# Nanobody swaps on a winged-helix domain, one trial at a time

Near the end of this target's chain, a tyrosine follows closely on two arginines, so a flat aromatic ring and two positive charges share one small patch. The target is a winged-helix DNA-binding domain from Bacillota, and the binder is a nanobody. Everything here, structures and outcomes alike, is a computer model's prediction; nothing was measured.

Target sequence: MKLPMRFRILHLISEKENMGVDEVMEALRPEYGGERQWKRGVIYDHLRALKAVGMIETTDVSLDEKGNLVEKFKITDYGKSRLRYLPEGWSN

Starting nanobody: QVQLVESGGGLVQAGGSLRLSCAVSGRGFEDIDFGWFRQAPGKEREFVAGITSRGGSTYVADSAKGRFTISRDNAKNSVYLQMDSLKPEDTALYYCAADPLQFLDVSPDEDYYLYWGQGTQVTVSS

In silico complex, binder last:
Amino acid sequence: MKLPMRFRILHLISEKENMGVDEVMEALRPEYGGERQWKRGVIYDHLRALKAVGMIETTDVSLDEKGNLVEKFKITDYGKSRLRYLPEGWSN
Amino acid sequence: QVQLVESGGGLVQAGGSLRLSCAVSGRGFEDIDFGWFRQAPGKEREFVAGITSRGGSTYVADSAKGRFTISRDNAKNSVYLQMDSLKPEDTALYYCAADPLQFLDVSPDEDYYLYWGQGTQVTVSS
Repeated sequence: MKLPMRFRILHLISEKENMGVDEVMEALRPEYGGERQWKRGVIYDHLRALKAVGMIETTDVSLDEKGNLVEKFKITDYGKSRLRYLPEGWSN
Repeated sequence: QVQLVESGGGLVQAGGSLRLSCAVSGRGFEDIDFGWFRQAPGKEREFVAGITSRGGSTYVADSAKGRFTISRDNAKNSVYLQMDSLKPEDTALYYCAADPLQFLDVSPDEDYYLYWGQGTQVTVSS
């Protein structure tokens, strides 16, 4: 069963802290790389939505080599509580 | 996990009414947002109505505004779709869907919903 992308993003961030949009995008490529929703802007909007409702929080804000803002995230306790709805086969 | 079972579909004359029910089993009903979707033959599945867990806000697609009302009953772990003034264009397989992420607003995008029922057929004759 393929998860909704926003749920999958929360799951990814639960597995590894300090993930940003680029890390998430690359991690999703095997599952979502052929889909229209696999775009940096869409994934960033999902991250913003998850942060806005308190499921993830910012761990780091920095600049990359080109001067672009890079934001990284970790899951919150509230975000972890939502993972209990994962289907069988997704638990670690 | 969460299981959804729709019922209440059937054959009805244009102008008539039906009430669809979605019985929800598993844990956390009160923490889950729900939506109703429908799929007519040869068409893509489309959003009909949604209801949040937070505040119980409801949203109805433009095609159903004024005719359909979504509600939930936490005591019965059930979601309802009251369909009035039915038209032949409402003929479709109707699905209940669940989004356990608890956002402040429901999404019309089916890709946000994790759990789905098997659907109940609504047929509106002219």

Residues are counted straight along each chain, not by an antibody numbering scheme. The tyrosine is Y85 and the arginines are R82 and R84. Beside them lies a greasier area built around the target's F7, with P4 and P87 at its edge and A49, L50 and V53 further along. In the starting model, the nanobody's CDR1 faces the arginines and Y85, while its long CDR3 covers the greasy area. Each trial below is compared with the working design, the best found up to that point.

1. The first swap is Y115→L, at the end of CDR3. It scores level with the starting design, which stays the working design. The Y115 side chain hydrogen-bonds to the backbone of the target's Y85; L115 makes only slight contact there. Leucine's side chain cannot hydrogen-bond, but other contacts shift: the backbone of binder R27 now bonds to Y85, and L114 reaches Y85 while letting go of P87. These gains may offset the loss.

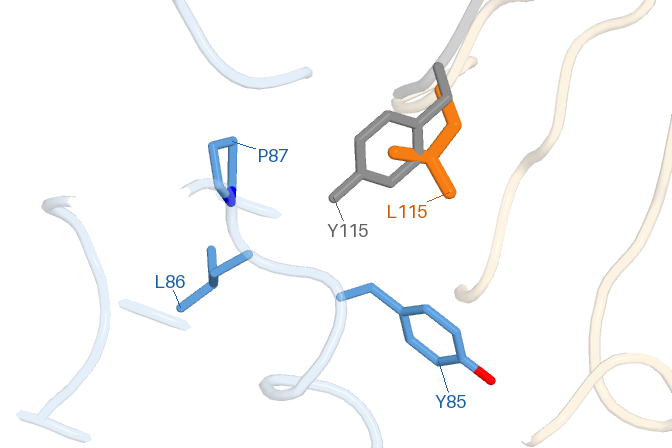
Y115→L beside target residues Y85, L86 and P87, with the old side chain in gray, the new one in orange and the target's residues in blue. Dashes in these pictures mark polar contacts in a single prediction; a bond that most other predictions lack is treated as absent in the text.

2. Next comes L114→W, also late in CDR3. The variant scores below the working design, so it is dropped. L114 rests against M1, P4, F7 and P87 of the target, an apolar setting that suits leucine. For W114 the model gives no placement it can trust, so there are no new contacts to compare. Tryptophan is apolar too, but much larger, and its bulk may be the problem.

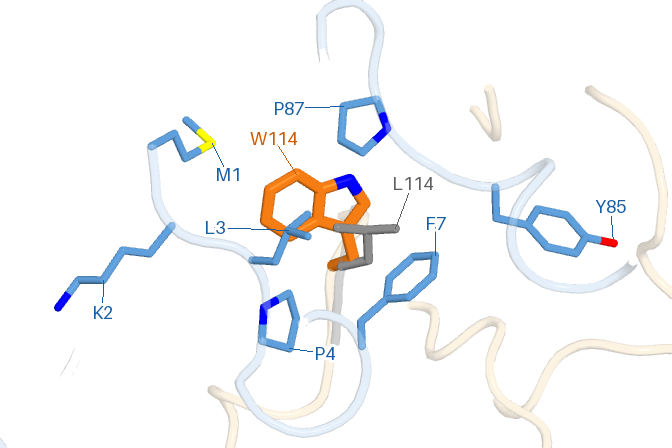
L114→W near target residues M1, P4, F7 and P87.

3. The same position now takes a slimmer side chain, L114→M. Predicted binding is essentially unchanged, and the working design stays as it was. M114 still lies against P4, F7 and P87 but loses M1, and binder V2 lets go of Y85. Methionine is apolar and close to leucine in size, which probably explains why so little changes.

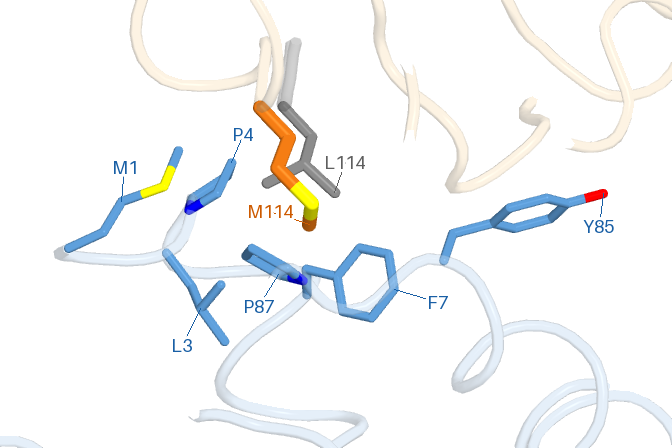
L114→M near target residues P4, F7, Y85 and P87.

4. Trial 4 is L101→R, in the middle of CDR3. Predicted binding is weaker, and the swap is not kept. L101 nestles among R6, F7, M55 and R82 of the target, touching both greasy side chains and the carbon-rich stretches of the arginines. R101 has no reliable modelled position. A likely reason for the drop is charge: the swap brings a third arginine towards two that are already there.

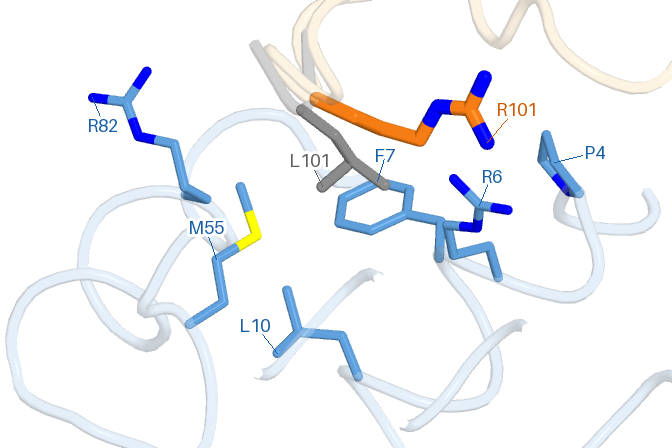
L101→R among target residues R6, F7, M55 and R82.

5. Two swaps arrive together: D31→E in CDR1 and Q102→G in CDR3. The pair scores above the starting design and becomes the working design. D31 forms a salt bridge with R84. E31 forms salt bridges with both R82 and R84, lies against R82, hydrogen-bonds to Y85, and has a backbone hydrogen bond to R82. Glutamate keeps the negative charge on a longer side chain, which may help it serve both arginines. Meanwhile Q102 gives up a hydrogen bond to the target's Y78, and G102 has no lasting contact. This trial alone cannot say how much each swap contributes.

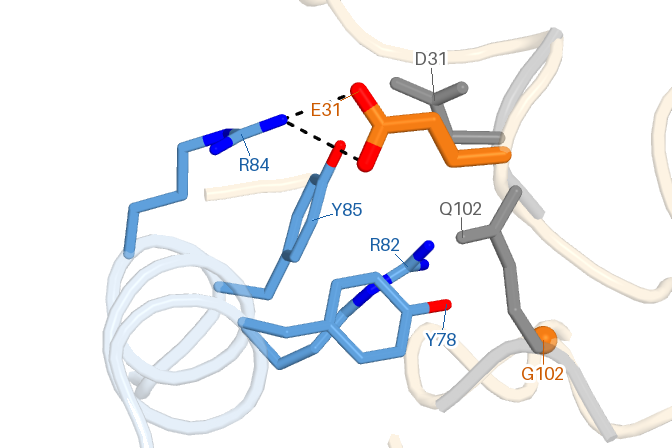
D31→E and Q102→G near target residues Y78, R82, R84 and Y85.

6. Another pair follows: E31→W in CDR1 and L114→E in CDR3. Predicted binding is far weaker, and the working design stands. E31 had been paired with R82 and R84, and L114 had been lying against P4, F7 and P87. Neither new side chain is placed with confidence. The pair removes a negative charge from beside two arginines and puts one against a greasy patch, and either change could plausibly hurt. Their shares cannot be separated.

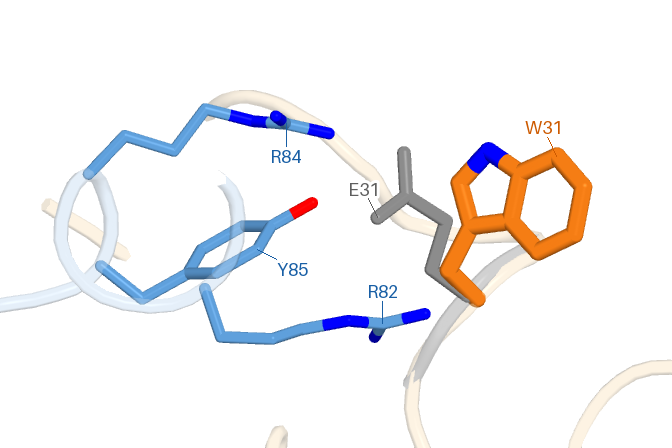
E31→W, laid onto the earlier design's pose, near target residues R82, R84 and Y85.

7. D99→N is a single swap near the start of CDR3. It scores far below the working design and is set aside. D99 has no lasting contact with the target, and N99 cannot be placed reliably, so the interface does not explain the size of the drop. Asparagine is nearly the same size as aspartate but uncharged. Perhaps the negative charge matters within the nanobody itself, though the model does not show how.

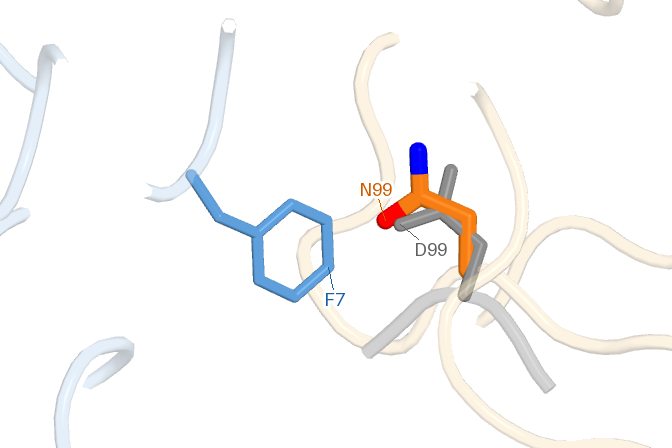
D99→N, with target residue F7 shown.

8. L114→M returns, this time on the design carrying E31 and G102. It scores above that design and becomes the new working design. Leucine and methionine touch the same three target residues here, P4, F7 and P87, so the contacts do not account for the gain. The same swap made no real difference on the starting design, so its value seems to depend on what surrounds it. Methionine's more flexible side chain may settle better against this patch.

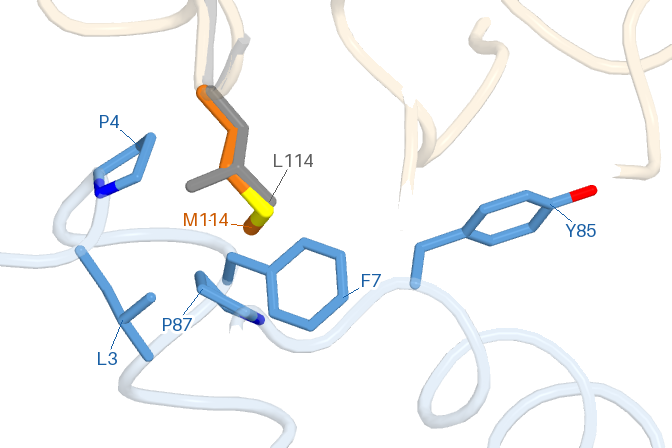
L114→M near target residues P4, F7, Y85 and P87, on the later design.

9. P100→I changes a CDR3 residue that sits between two parts of the site. The result is a tie, and the working design does not change. Proline and isoleucine both lie against the target's F7 and Y85, and both have a backbone hydrogen bond to R82. One apolar side chain replaces another with every listed contact intact, which fits the flat outcome.

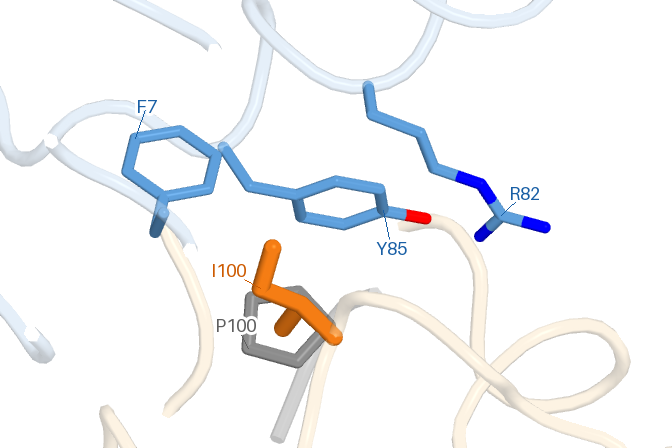
P100→I near target residues F7, R82 and Y85.

10. In CDR1, G28→L gives a side chain to a position that had none. Predicted binding is weaker, and the swap is dropped. G28 only grazes Y85; L28 grazes both R84 and Y85 without settling on either. The added bulk may crowd this edge of the interface and give little in return.

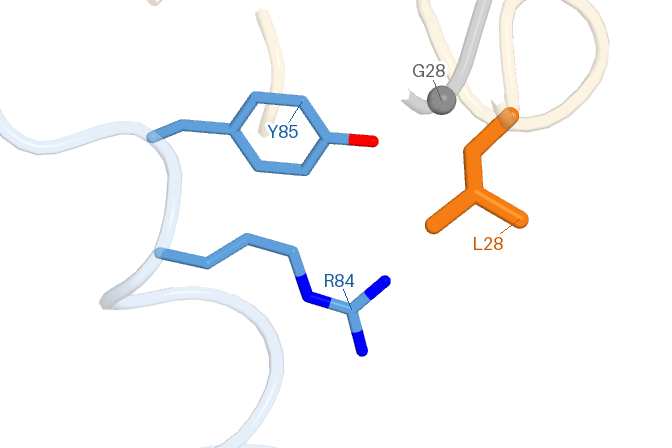
G28→L near target residues R84 and Y85.

11. E31→D restores the original CDR1 aspartate while leaving the rest of the working design alone. It scores below the working design, so E31 stays. D31 keeps a backbone hydrogen bond to R82 and a salt bridge with it, but loses the salt bridge with R84, the hydrogen bond to Y85 and the packing on both R82 and Y85. The charge is the same, so the shorter side chain is the likely reason. This isolates position 31 and supports glutamate there; Q102→G remains untested on its own.

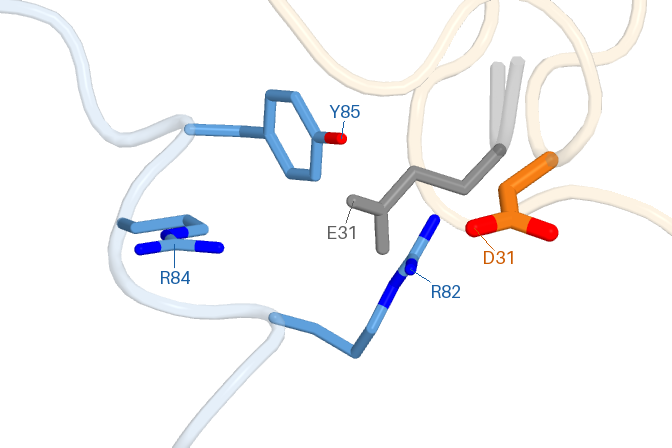
E31→D near target residues R82, R84 and Y85.

12. Two aromatic residues enter CDR1 together, G28→Y and I32→F. The pair scores far below the working design, which is retained. On paper contact increases: Y28 lies against R84 and Y85, where G28 had only grazed Y85, and F32 still covers Y85 as I32 did. Elsewhere, the Q1 side chain loses its hydrogen bond to the backbone of L86. Extra bulk may be pushing the nanobody's edge out of place, but the two swaps cannot be judged separately.

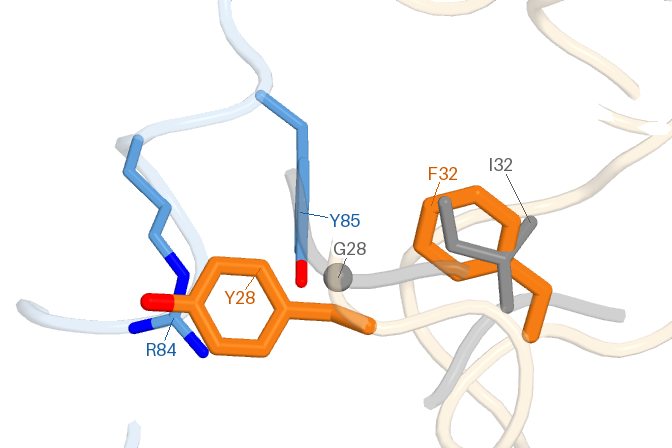
G28→Y and I32→F near target residues R84 and Y85.

13. Position 100 changes again, with P100→V. Predicted binding is stronger, and this becomes the working design. V100 repeats proline's contacts: packing on F7 and Y85, and a backbone hydrogen bond to R82. What is new is next door, where the backbone of L101 also hydrogen-bonds to R82. That extra bond may be part of the gain, with valine offering a compact apolar side chain that fits the same space.

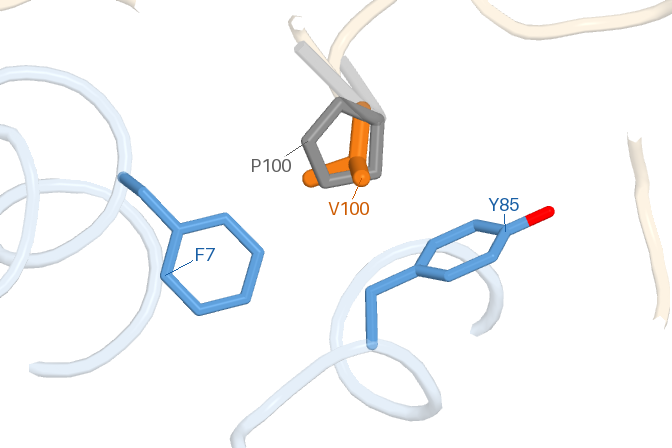
P100→V near target residues F7 and Y85.

14. Y112→M replaces an aromatic residue late in CDR3. There is no meaningful change in score, and Y112 stays. Y112 touches R6 and H46 of the target; M112 keeps R6 and loses H46. The contact with H46 therefore seems to add little to predicted binding.

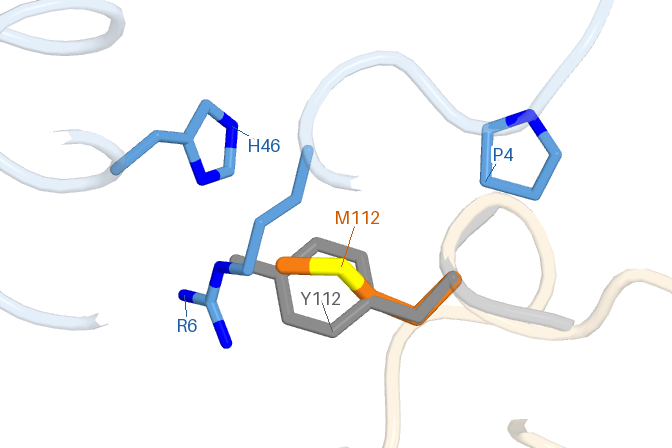
Y112→M near target residues P4, R6 and H46.

15. V106→P and M114→L, both in CDR3, are tried together. The pair scores below the working design and is not kept. Residue 106 has no lasting contact with the target before or after, and L114 touches the same P4, F7 and P87 as M114, so the interface offers no explanation. Proline restricts the backbone and may disturb the loop, but returning to leucine could also contribute.

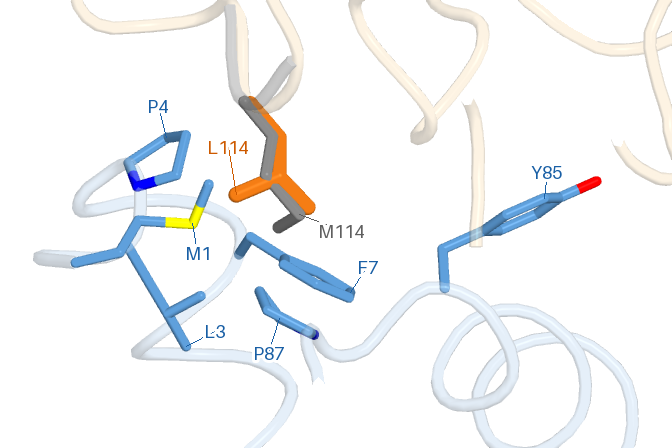
M114→L near target residues P4, F7, Y85 and P87, from the pair with V106→P.

16. F103→R joins M114→L, again both in CDR3. Predicted binding is weaker, and the working design holds. F103 lies against R6, A49, L50, V53 and M55, a mostly greasy surface well suited to an aromatic ring. R103 loses that packing and sits near R6, another positive charge. L114 keeps P4, F7 and P87 and adds M1. The lost packing and like charges are the likelier cause, though the pair does not prove it.

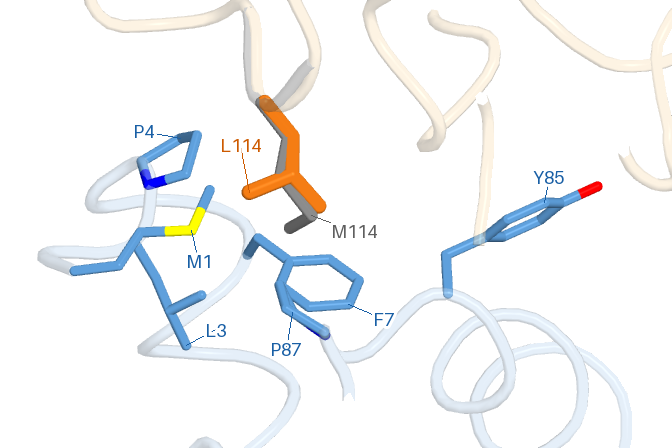
M114→L near target residues M1, P4, F7 and P87, from the pair with F103→R.

The best design overall is the one from trial 13. It differs from the start by D31→E, Q102→G, P100→V and L114→M, and its predicted binding is far stronger than the starting design's. The model is only moderately confident in this interface.

Final nanobody: QVQLVESGGGLVQAGGSLRLSCAVSGRGFEEIDFGWFRQAPGKEREFVAGITSRGGSTYVADSAKGRFTISRDNAKNSVYLQMDSLKPEDTALYYCAADVLGFLDVSPDEDYYMYWGQGTQVTVSS

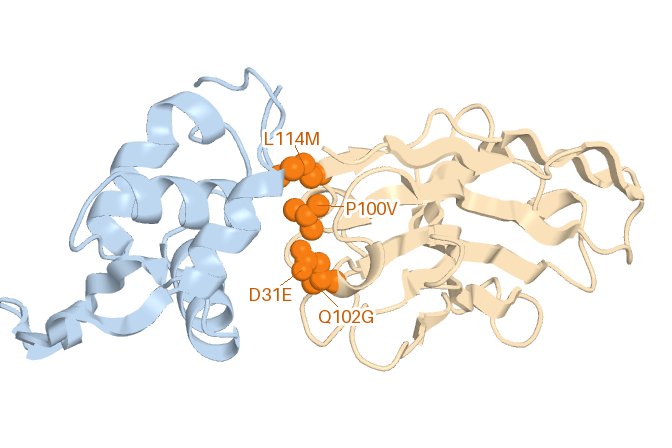
The whole final complex, target in pale blue and binder in pale orange, with the side chains that differ from the start as orange spheres.

What does this target want from a binder? The predictions favor a negative charge on a long side chain at position 31, facing R82 and R84: glutamate scores above aspartate when tested alone. They favor compact apolar residues where CDR3 meets F7. At position 100, valine does best, while proline and isoleucine score level with each other. At 114, methionine matches or beats leucine, and tryptophan does worse. Leucine suits 101, where arginine scores lower, and phenylalanine probably suits 103, though its replacement was tested only in a pair.

Things to avoid follow the same chemistry. Extra positive charge near R6 and R82 looks unhelpful, and a negative charge at 114 is suspect, though that too was tested only in a pair. Position 28 is best left as glycine, since both larger residues came with lower scores, one of them alongside a second swap. D99 should stay even though it does not touch the target. Positions 112 and 115 are more forgiving, each accepting one apolar replacement at no clear cost. Whether G102 helps is still an open question.